Side-chain chemistry at a minibinder interface with a DUF952 protein

A surface that mixes hydrophobic and charged groups poses a double problem: a binder must cover the nonpolar side chains while replacing the water it strips from their polar neighbors. The site considered here, on a DUF952 domain-containing protein from Paracholeplasma, sets aromatic rings and prolines among acidic and basic residues. Nothing is measured in a laboratory; both the structures and the effect of each change are computed predictions.

The target sequence is: MIIVNMPMALIDEQPLGISLLENNPFIHASTPELFHRVLPKLIDKTDLAIILIDETKLDSVVKYEDKNNNQLFYPHIYGPINRAAIVSIHPFVVKDGQWIPPERIASDFEF

The starting design, a 93-residue minibinder, is: PELSEEERRRRERERRKREARERIDRRIGVQLPAFRRQMAALERMEERARRRGGSPELLEEIRQQKVEAYRYFFNFGMRLVQRYMQEFDDEYD

Predicted complex (target, then binder):
Amino acid sequence: MIIVNMPMALIDEQPLGISLLENNPFIHASTPELFHRVLPKLIDKTDLAIILIDETKLDSVVKYEDKNNNQLFYPHIYGPINRAAIVSIHPFVVKDGQWIPPERIASDFEF
Amino acid sequence: PELSEEERRRRERERRKREARERIDRRIGVQLPAFRRQMAALERMEERARRRGGSPELLEEIRQQKVEAYRYFFNFGMRLVQRYMQEFDDEYD
Repeated sequence: MIIVNMPMALIDEQPLGISLLENNPFIHASTPELFHRVLPKLIDKTDLAIILIDETKLDSVVKYEDKNNNQLFYPHIYGPINRAAIVSIHPFVVKDGQWIPPERIASDFEF
Repeated sequence: PELSEEERRRRERERRKREARERIDRRIGVQLPAFRRQMAALERMEERARRRGGSPELLEEIRQQKVEAYRYFFNFGMRLVQRYMQEFDDEYD
């Protein structure tokens, strides 16, 4: 299970993520174990989606890379996201400075 | 030959940052097993309720408790990381 955050405006792209790849060779992703580290960067943004992905179904190559040389390996998706790999797409909801998980988080976001 | 005052301050700041990250990672590391145990207990409760023909209301309550467990754990972790970023005017990772 890997997690991608992107603007809600992009979720209908075909292929998904093509706009993000115009400015970067890969799409940033995270994992359930690392997501608490990513949240501070997301909480102040508006109109984001949270996309839950089964990486075993991705057509694009996923590389786990330690960009900051601190032994934390984040998934990077080198290409667009095929629809078959998407488990679910939800609004990324923030209330009172807190992430409000989707109602189906436990079924979709397996630890 | 010694380090300038600026270099000593920089090294001390980096040491304090590293120590702060280690403390936060340990606190989250304690909470992660507790969160996993809570989720396992809720999963067992849900399975038991389904086997006994539990009402939709009971199953919905268990589902809501799972969502609250996720909310608590991830926002707890986020708050610790945010505090670090504010204190050191820097990214955590």

The binder meets the target with two helices and a C-terminal loop. Each mutant is built from, and compared with, the working design, meaning the best design up to that point. All changes are in the binder.

The first mutant is L32R/F35L/F74D. Binder L32 and F35, on helix 1, rest against target F111, while F74, on helix 2, sits among target F35, H36, L39, W99, F109 and F111. The calculation strongly disfavors the mutant and gives no reliable complex. Burying a carboxylate in a largely hydrophobic pocket is a likely cost, although the three changes cannot be separated.

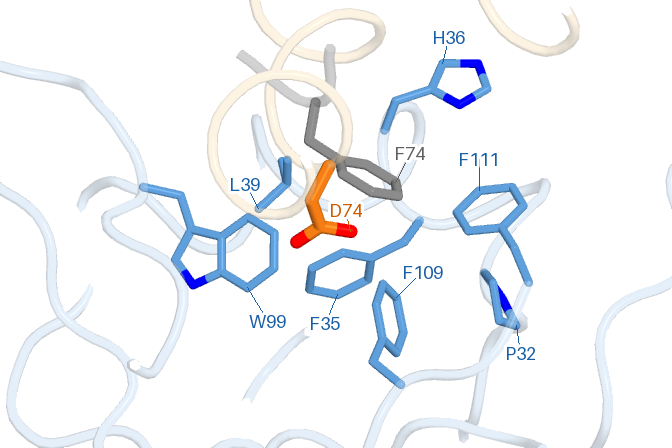
F74D overlaid on the earlier pose near target F35, W99 and F111, with the old side chain gray, the new one orange and target residues blue. Each close-up shows one of several predicted models, with close polar atoms joined by dashes; the text follows the consensus of the predictions, so the two can differ.

M85I alters a helix 2 methionine that lies against target P40. The predicted effect is strongly negative, and the binder cannot be placed with confidence. Isoleucine is also hydrophobic, so the difficulty may be its shape: it branches next to the backbone and lacks methionine's flexible reach.

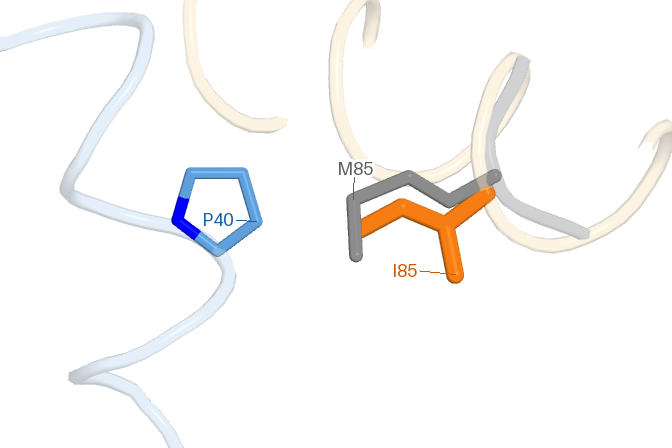
M85I beside target P40, overlaid on the earlier pose.

L32R/Y92E puts charges in place of the leucine touching target F111 and a loop tyrosine lying along target R37. The pair is heavily disfavored by the calculation, with no dependable pose. Lost nonpolar contact is a possible reason, but neither change can be blamed individually.

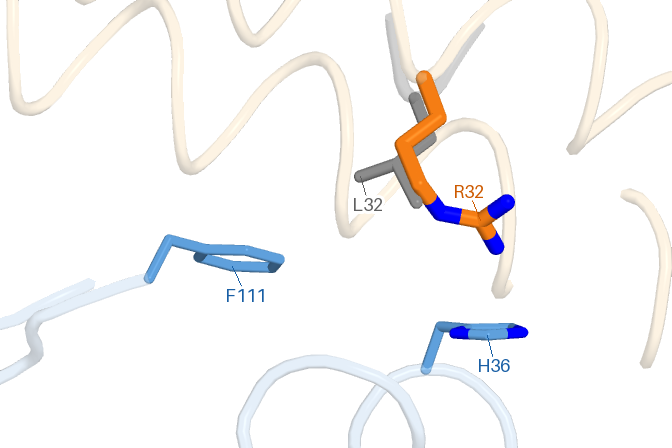
L32R overlaid on the earlier pose, with target H36 and F111.

In F35A/R71G/E91D, the original binder F35 touches target F111, and loop residue E91 forms a salt bridge with target K41. R71, on helix 2, hydrogen-bonds to target Q98 and lies across target I100 and P101. The predicted effect is large and negative, leaving the arrangement of the chains uncertain. Removing two large side chains plausibly costs packing, and glycine may also loosen the helix.

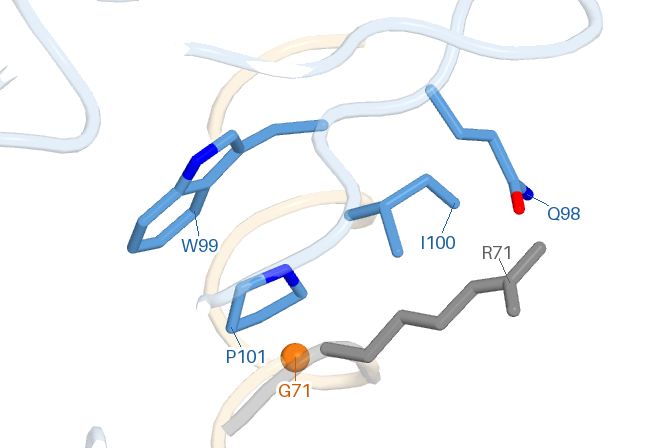
R71G overlaid on the earlier pose, beside target Q98 through P101.

K66I/F74M changes two helix 2 residues, the lysine against target A106 and the phenylalanine in the pocket beside target W99. This mutant is strongly disfavored, and no credible complex emerges. Either the lost ring or the replacement of a flexible, charged side chain with a branched one could be responsible.

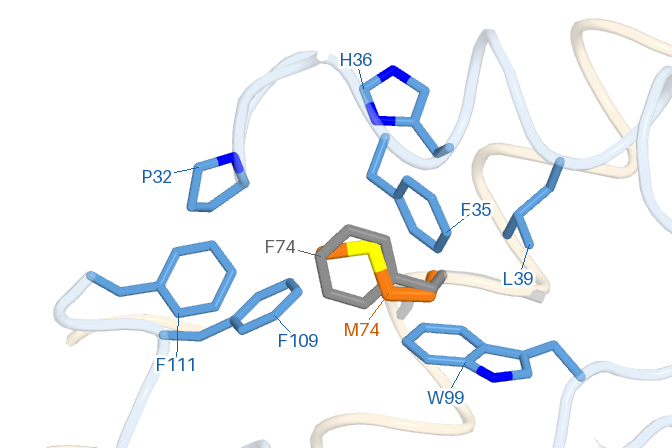
F74M among target F35, H36, L39, W99 and F111.

F74I/M78H alters the same pocket residue together with the methionine one turn along, which covers target L39, P40 and I43. A sharply negative effect is predicted, without a trustworthy pose. Histidine may be too polar for that patch, and isoleucine may fill the pocket poorly.

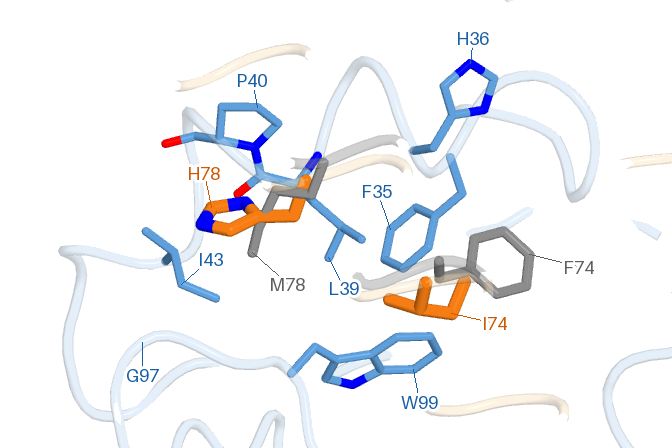
F74I and M78H overlaid on the earlier pose, near target F35, L39, P40, I43 and W99.

A40R/E91D/D93Y combines a helix 1 position that has no stable contact with two in the loop. Binder E91 pairs with target K41, while D93 forms a salt bridge with target R37 and also contacts target N68, L72 and Y74. The calculation favors this mutant, which becomes the working design. D91 retains the salt bridge, and R40 makes no lasting contact. Y93 lies against target R37, K41 and Y74, hydrogen-bonds to that lysine and keeps a backbone hydrogen bond to target N68. A ring laid along the long basic side chains may repay the lost ion pair, though its contribution is not isolated.

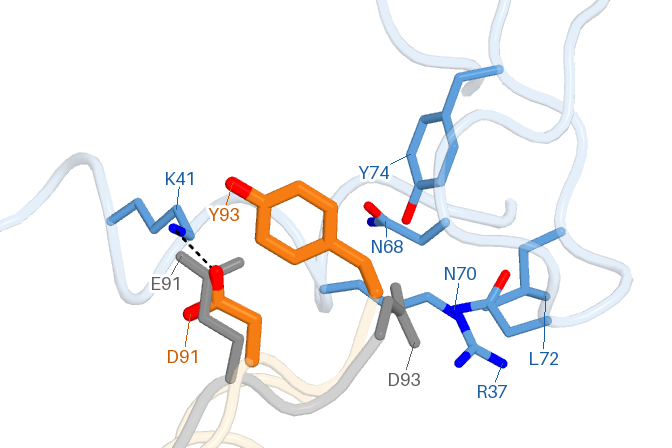
D93Y and E91D with target R37, K41, N68 and Y74.

D25G/Y70V/D91Q removes the binder's acidic partners for target R37 and K41. It also shortens Y70, on helix 2, which contacts target I105, A106 and F109 and hydrogen-bonds to the backbone of the last. The predicted effect is strongly negative, and no reliable pose remains. Losing ion pairs and aromatic packing together probably weakens several parts of the interface.

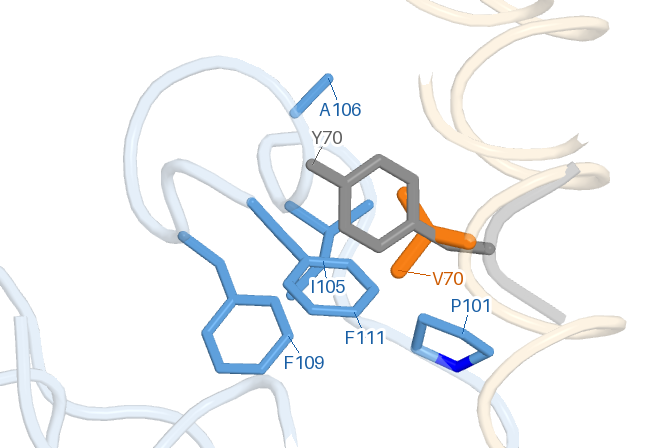
Y70V overlaid on the earlier pose, near target I105, A106 and F109.

F35I/Q82W replaces the binder phenylalanine beside target F111 and a helix 2 glutamine resting on target P40. The calculation disfavors it by a wide margin. The binder shifts, neither new residue holds a contact, and binder R63 loses its packing and backbone hydrogen bond with target E103. Tryptophan may be too bulky to lie over the proline, but the isoleucine could also contribute.

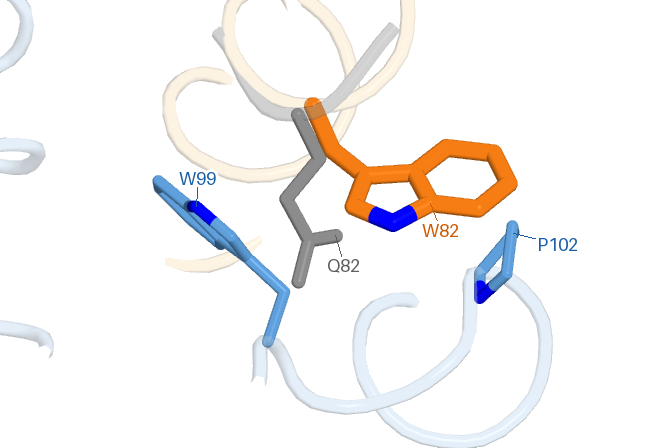
Q82W with target W99 and P102, the old binder overlaid on the new pose.

R36W/F74I changes a helix 1 arginine that only grazes target E33 and F111, along with the pocket phenylalanine. Here the predicted effect is negative. W36 settles against both of those target residues, whereas I74 keeps target F35, H36 and W99 but no longer reaches F109 or F111. Contacts from binder L32 and R63 are also lost, so the new packing seems not to make up for what is given up.

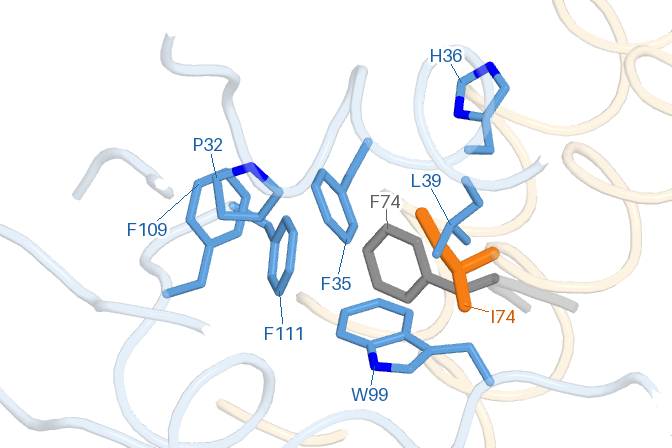
F74I among target F35, H36, W99, F109 and F111.

F74M on its own replaces the ring that touches target F35, H36, W99, F109 and F111. Its predicted effect is roughly neutral, and the working design keeps F74. Methionine holds the first three partners and adds target E33, while binder M39 and R40 pick up target F111. A flexible hydrophobic chain thus appears adequate here. This casts suspicion on K66I in the earlier pair, although that mutant had a different background.

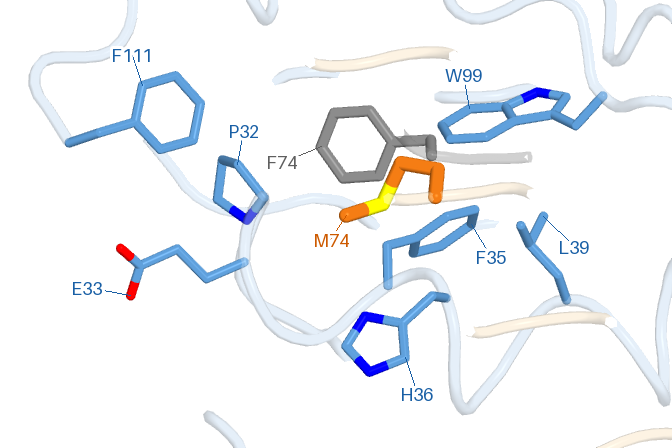
F74M with target E33, F35, H36 and W99.

L32A/R71G truncates the leucine on target F111 and the arginine spanning target Q98, I100 and P101. It is disfavored by the calculation. A32 has no persistent partner, G71 merely brushes target P101, and binder V67 leaves target I105. The smaller contact surface is a plausible cause.

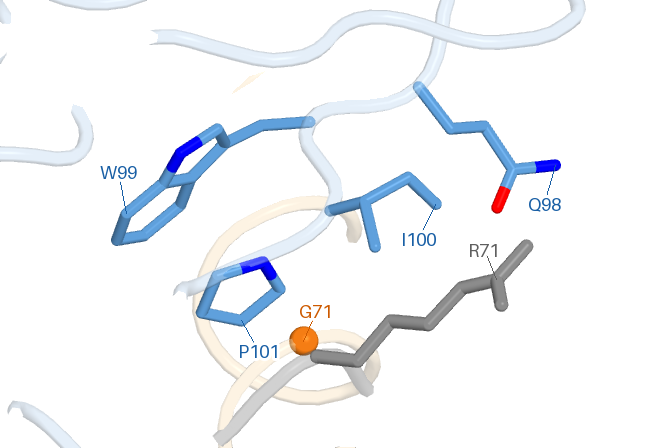
R71G beside target Q98, W99, I100 and P101.

R71V changes only that arginine, with its hydrogen bond to target Q98 and its packing on target I100 and P101. The predicted effect is strongly negative, and the binder's placement becomes uncertain. Lost contacts cannot be the whole explanation, since the preceding glycine mutant suffers less. Valine's branching may fit badly in this part of the helix.

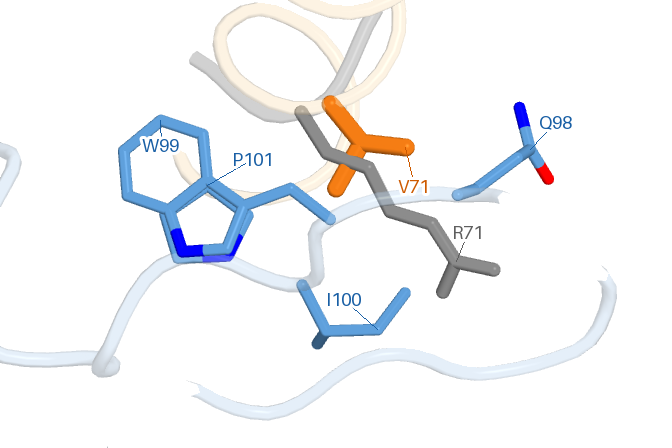
R71V next to target Q98 through P101.

L32R, now made alone, replaces the helix 1 leucine that touches target F111. The predicted effect is positive, and the change enters the working design. R32 lies against target E33 and hydrogen-bonds to its backbone and to target H36. Binder R36 gains a salt bridge with target E110, and both R36 and Y70 hydrogen-bond to the backbone of target F111, which binder F35 no longer touches. Arginine's reach and hydrogen-bond donors seem to suit this polar edge. The earlier mutants containing it presumably suffered from their other changes or their background.

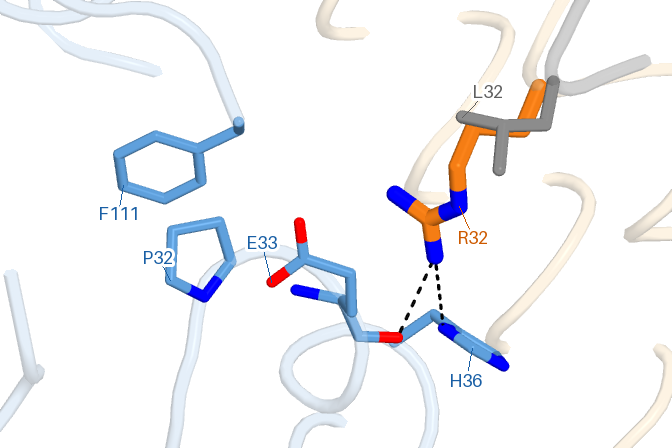
L32R with target P32, E33, H36 and F111.

M39W/Y92E alters a helix 1 methionine in marginal contact with target A106 and the loop tyrosine that lies along and hydrogen-bonds to target R37. The pair is favored by the calculation, and both changes are carried forward. W39 hydrogen-bonds to the backbone of target A106 and covers target D108, F109 and E110. E92 takes over the salt bridge with target K41 from binder D91 and hydrogen-bonds to target N68. The indole offers both a broad face and a donor, which may suit this stretch, but either change could account for the gain.

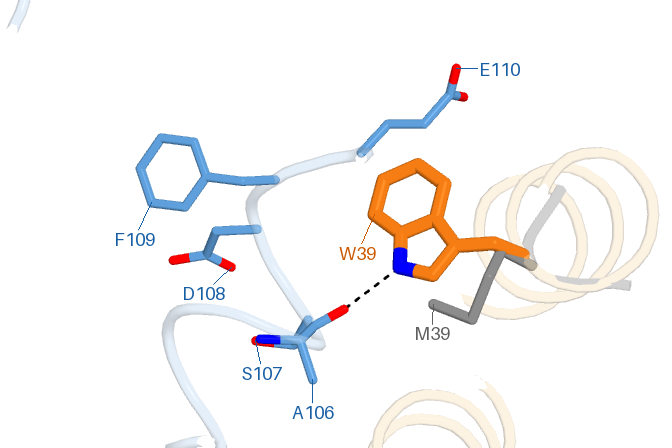
M39W beside target A106 through E110.

D25S/I28V/R71K shortens three binder side chains: D25 pairs with target R37, I28 touches target H36, and R71 spans target Q98, I100 and P101. The calculation strongly disfavors the combination. V28 and K71 keep their packing, but S25 offers a hydrogen bond in place of a salt bridge, and the bond to target Q98 disappears. Binder R32 also loses its bond to target H36. Several modest polar losses may add up.

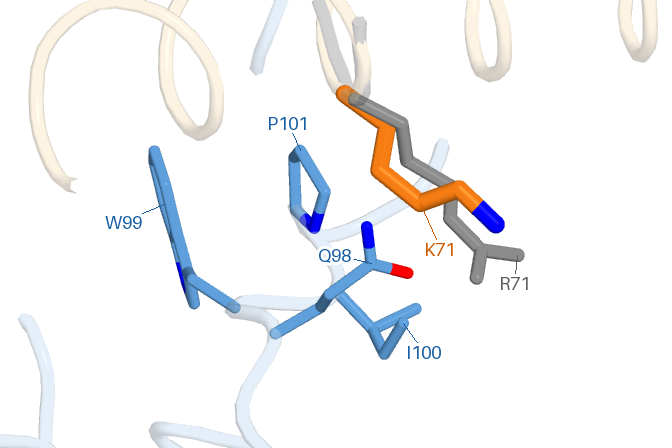
R71K with target Q98, I100 and P101.

In R40H/R79I/E92L, binder R40 by now forms a salt bridge with target E110, R79 on helix 2 skims target Q98, and E92 engages target K41 and N68. A large negative effect is predicted. H40 and I79 find no stable partners, and L92 bonds to target R37 only through its own backbone. The loss of ion pairs at both ends of the site is a likely reason.

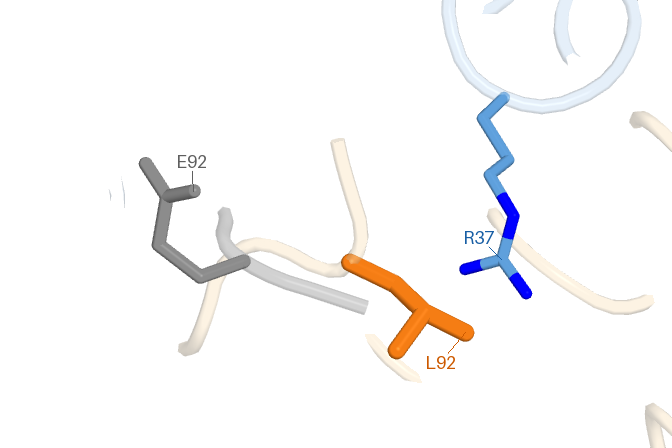
E92L near target R37, the old binder overlaid on the new pose.

The best design overall carries L32R/M39W/A40R/E91D/Y92E/D93Y. The calculation strongly favors it over the start and models its interface with confidence. Its sequence is: PELSEEERRRRERERRKREARERIDRRIGVQRPAFRRQWRALERMEERARRRGGSPELLEEIRQQKVEAYRYFFNFGMRLVQRYMQEFDDDEY

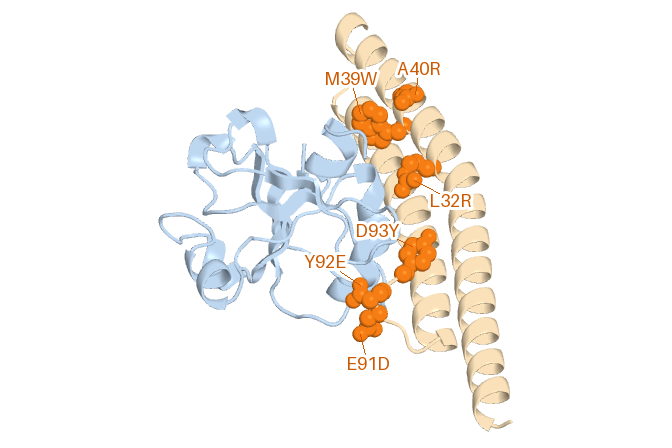
The whole final complex, with the target pale blue, the binder pale orange and side chains that differ from the start as orange spheres.

Against this target, the predictions favor a largely hydrophobic helix 2 surrounded by well-placed polar groups. Binder position 74 takes phenylalanine, or about equally methionine, in the pocket around target F35, H36 and W99. Binder Y70 supplies both a ring and hydrogen bonds to the target backbone, and R71 combines packing with a bond to target Q98; every mutant replacing that arginine is disfavored. Binder M78, V81, Q82 and M85 surround target P40.

Around this core, the favored design uses arginine at binder position 32 to reach target E33 and H36, with W39 and R40 against the target's C-terminal stretch. Acids at binder positions 25 and 92 meet target R37 and K41, with binder Y93 alongside. Of the retained changes, only L32R is shown to help on its own. The predictions argue against valine at 71 and isoleucine at 85 and, less directly, against charge or branching at 74, a small residue at 70, bulk at 82, and removing peripheral salt bridges without supplying other contacts.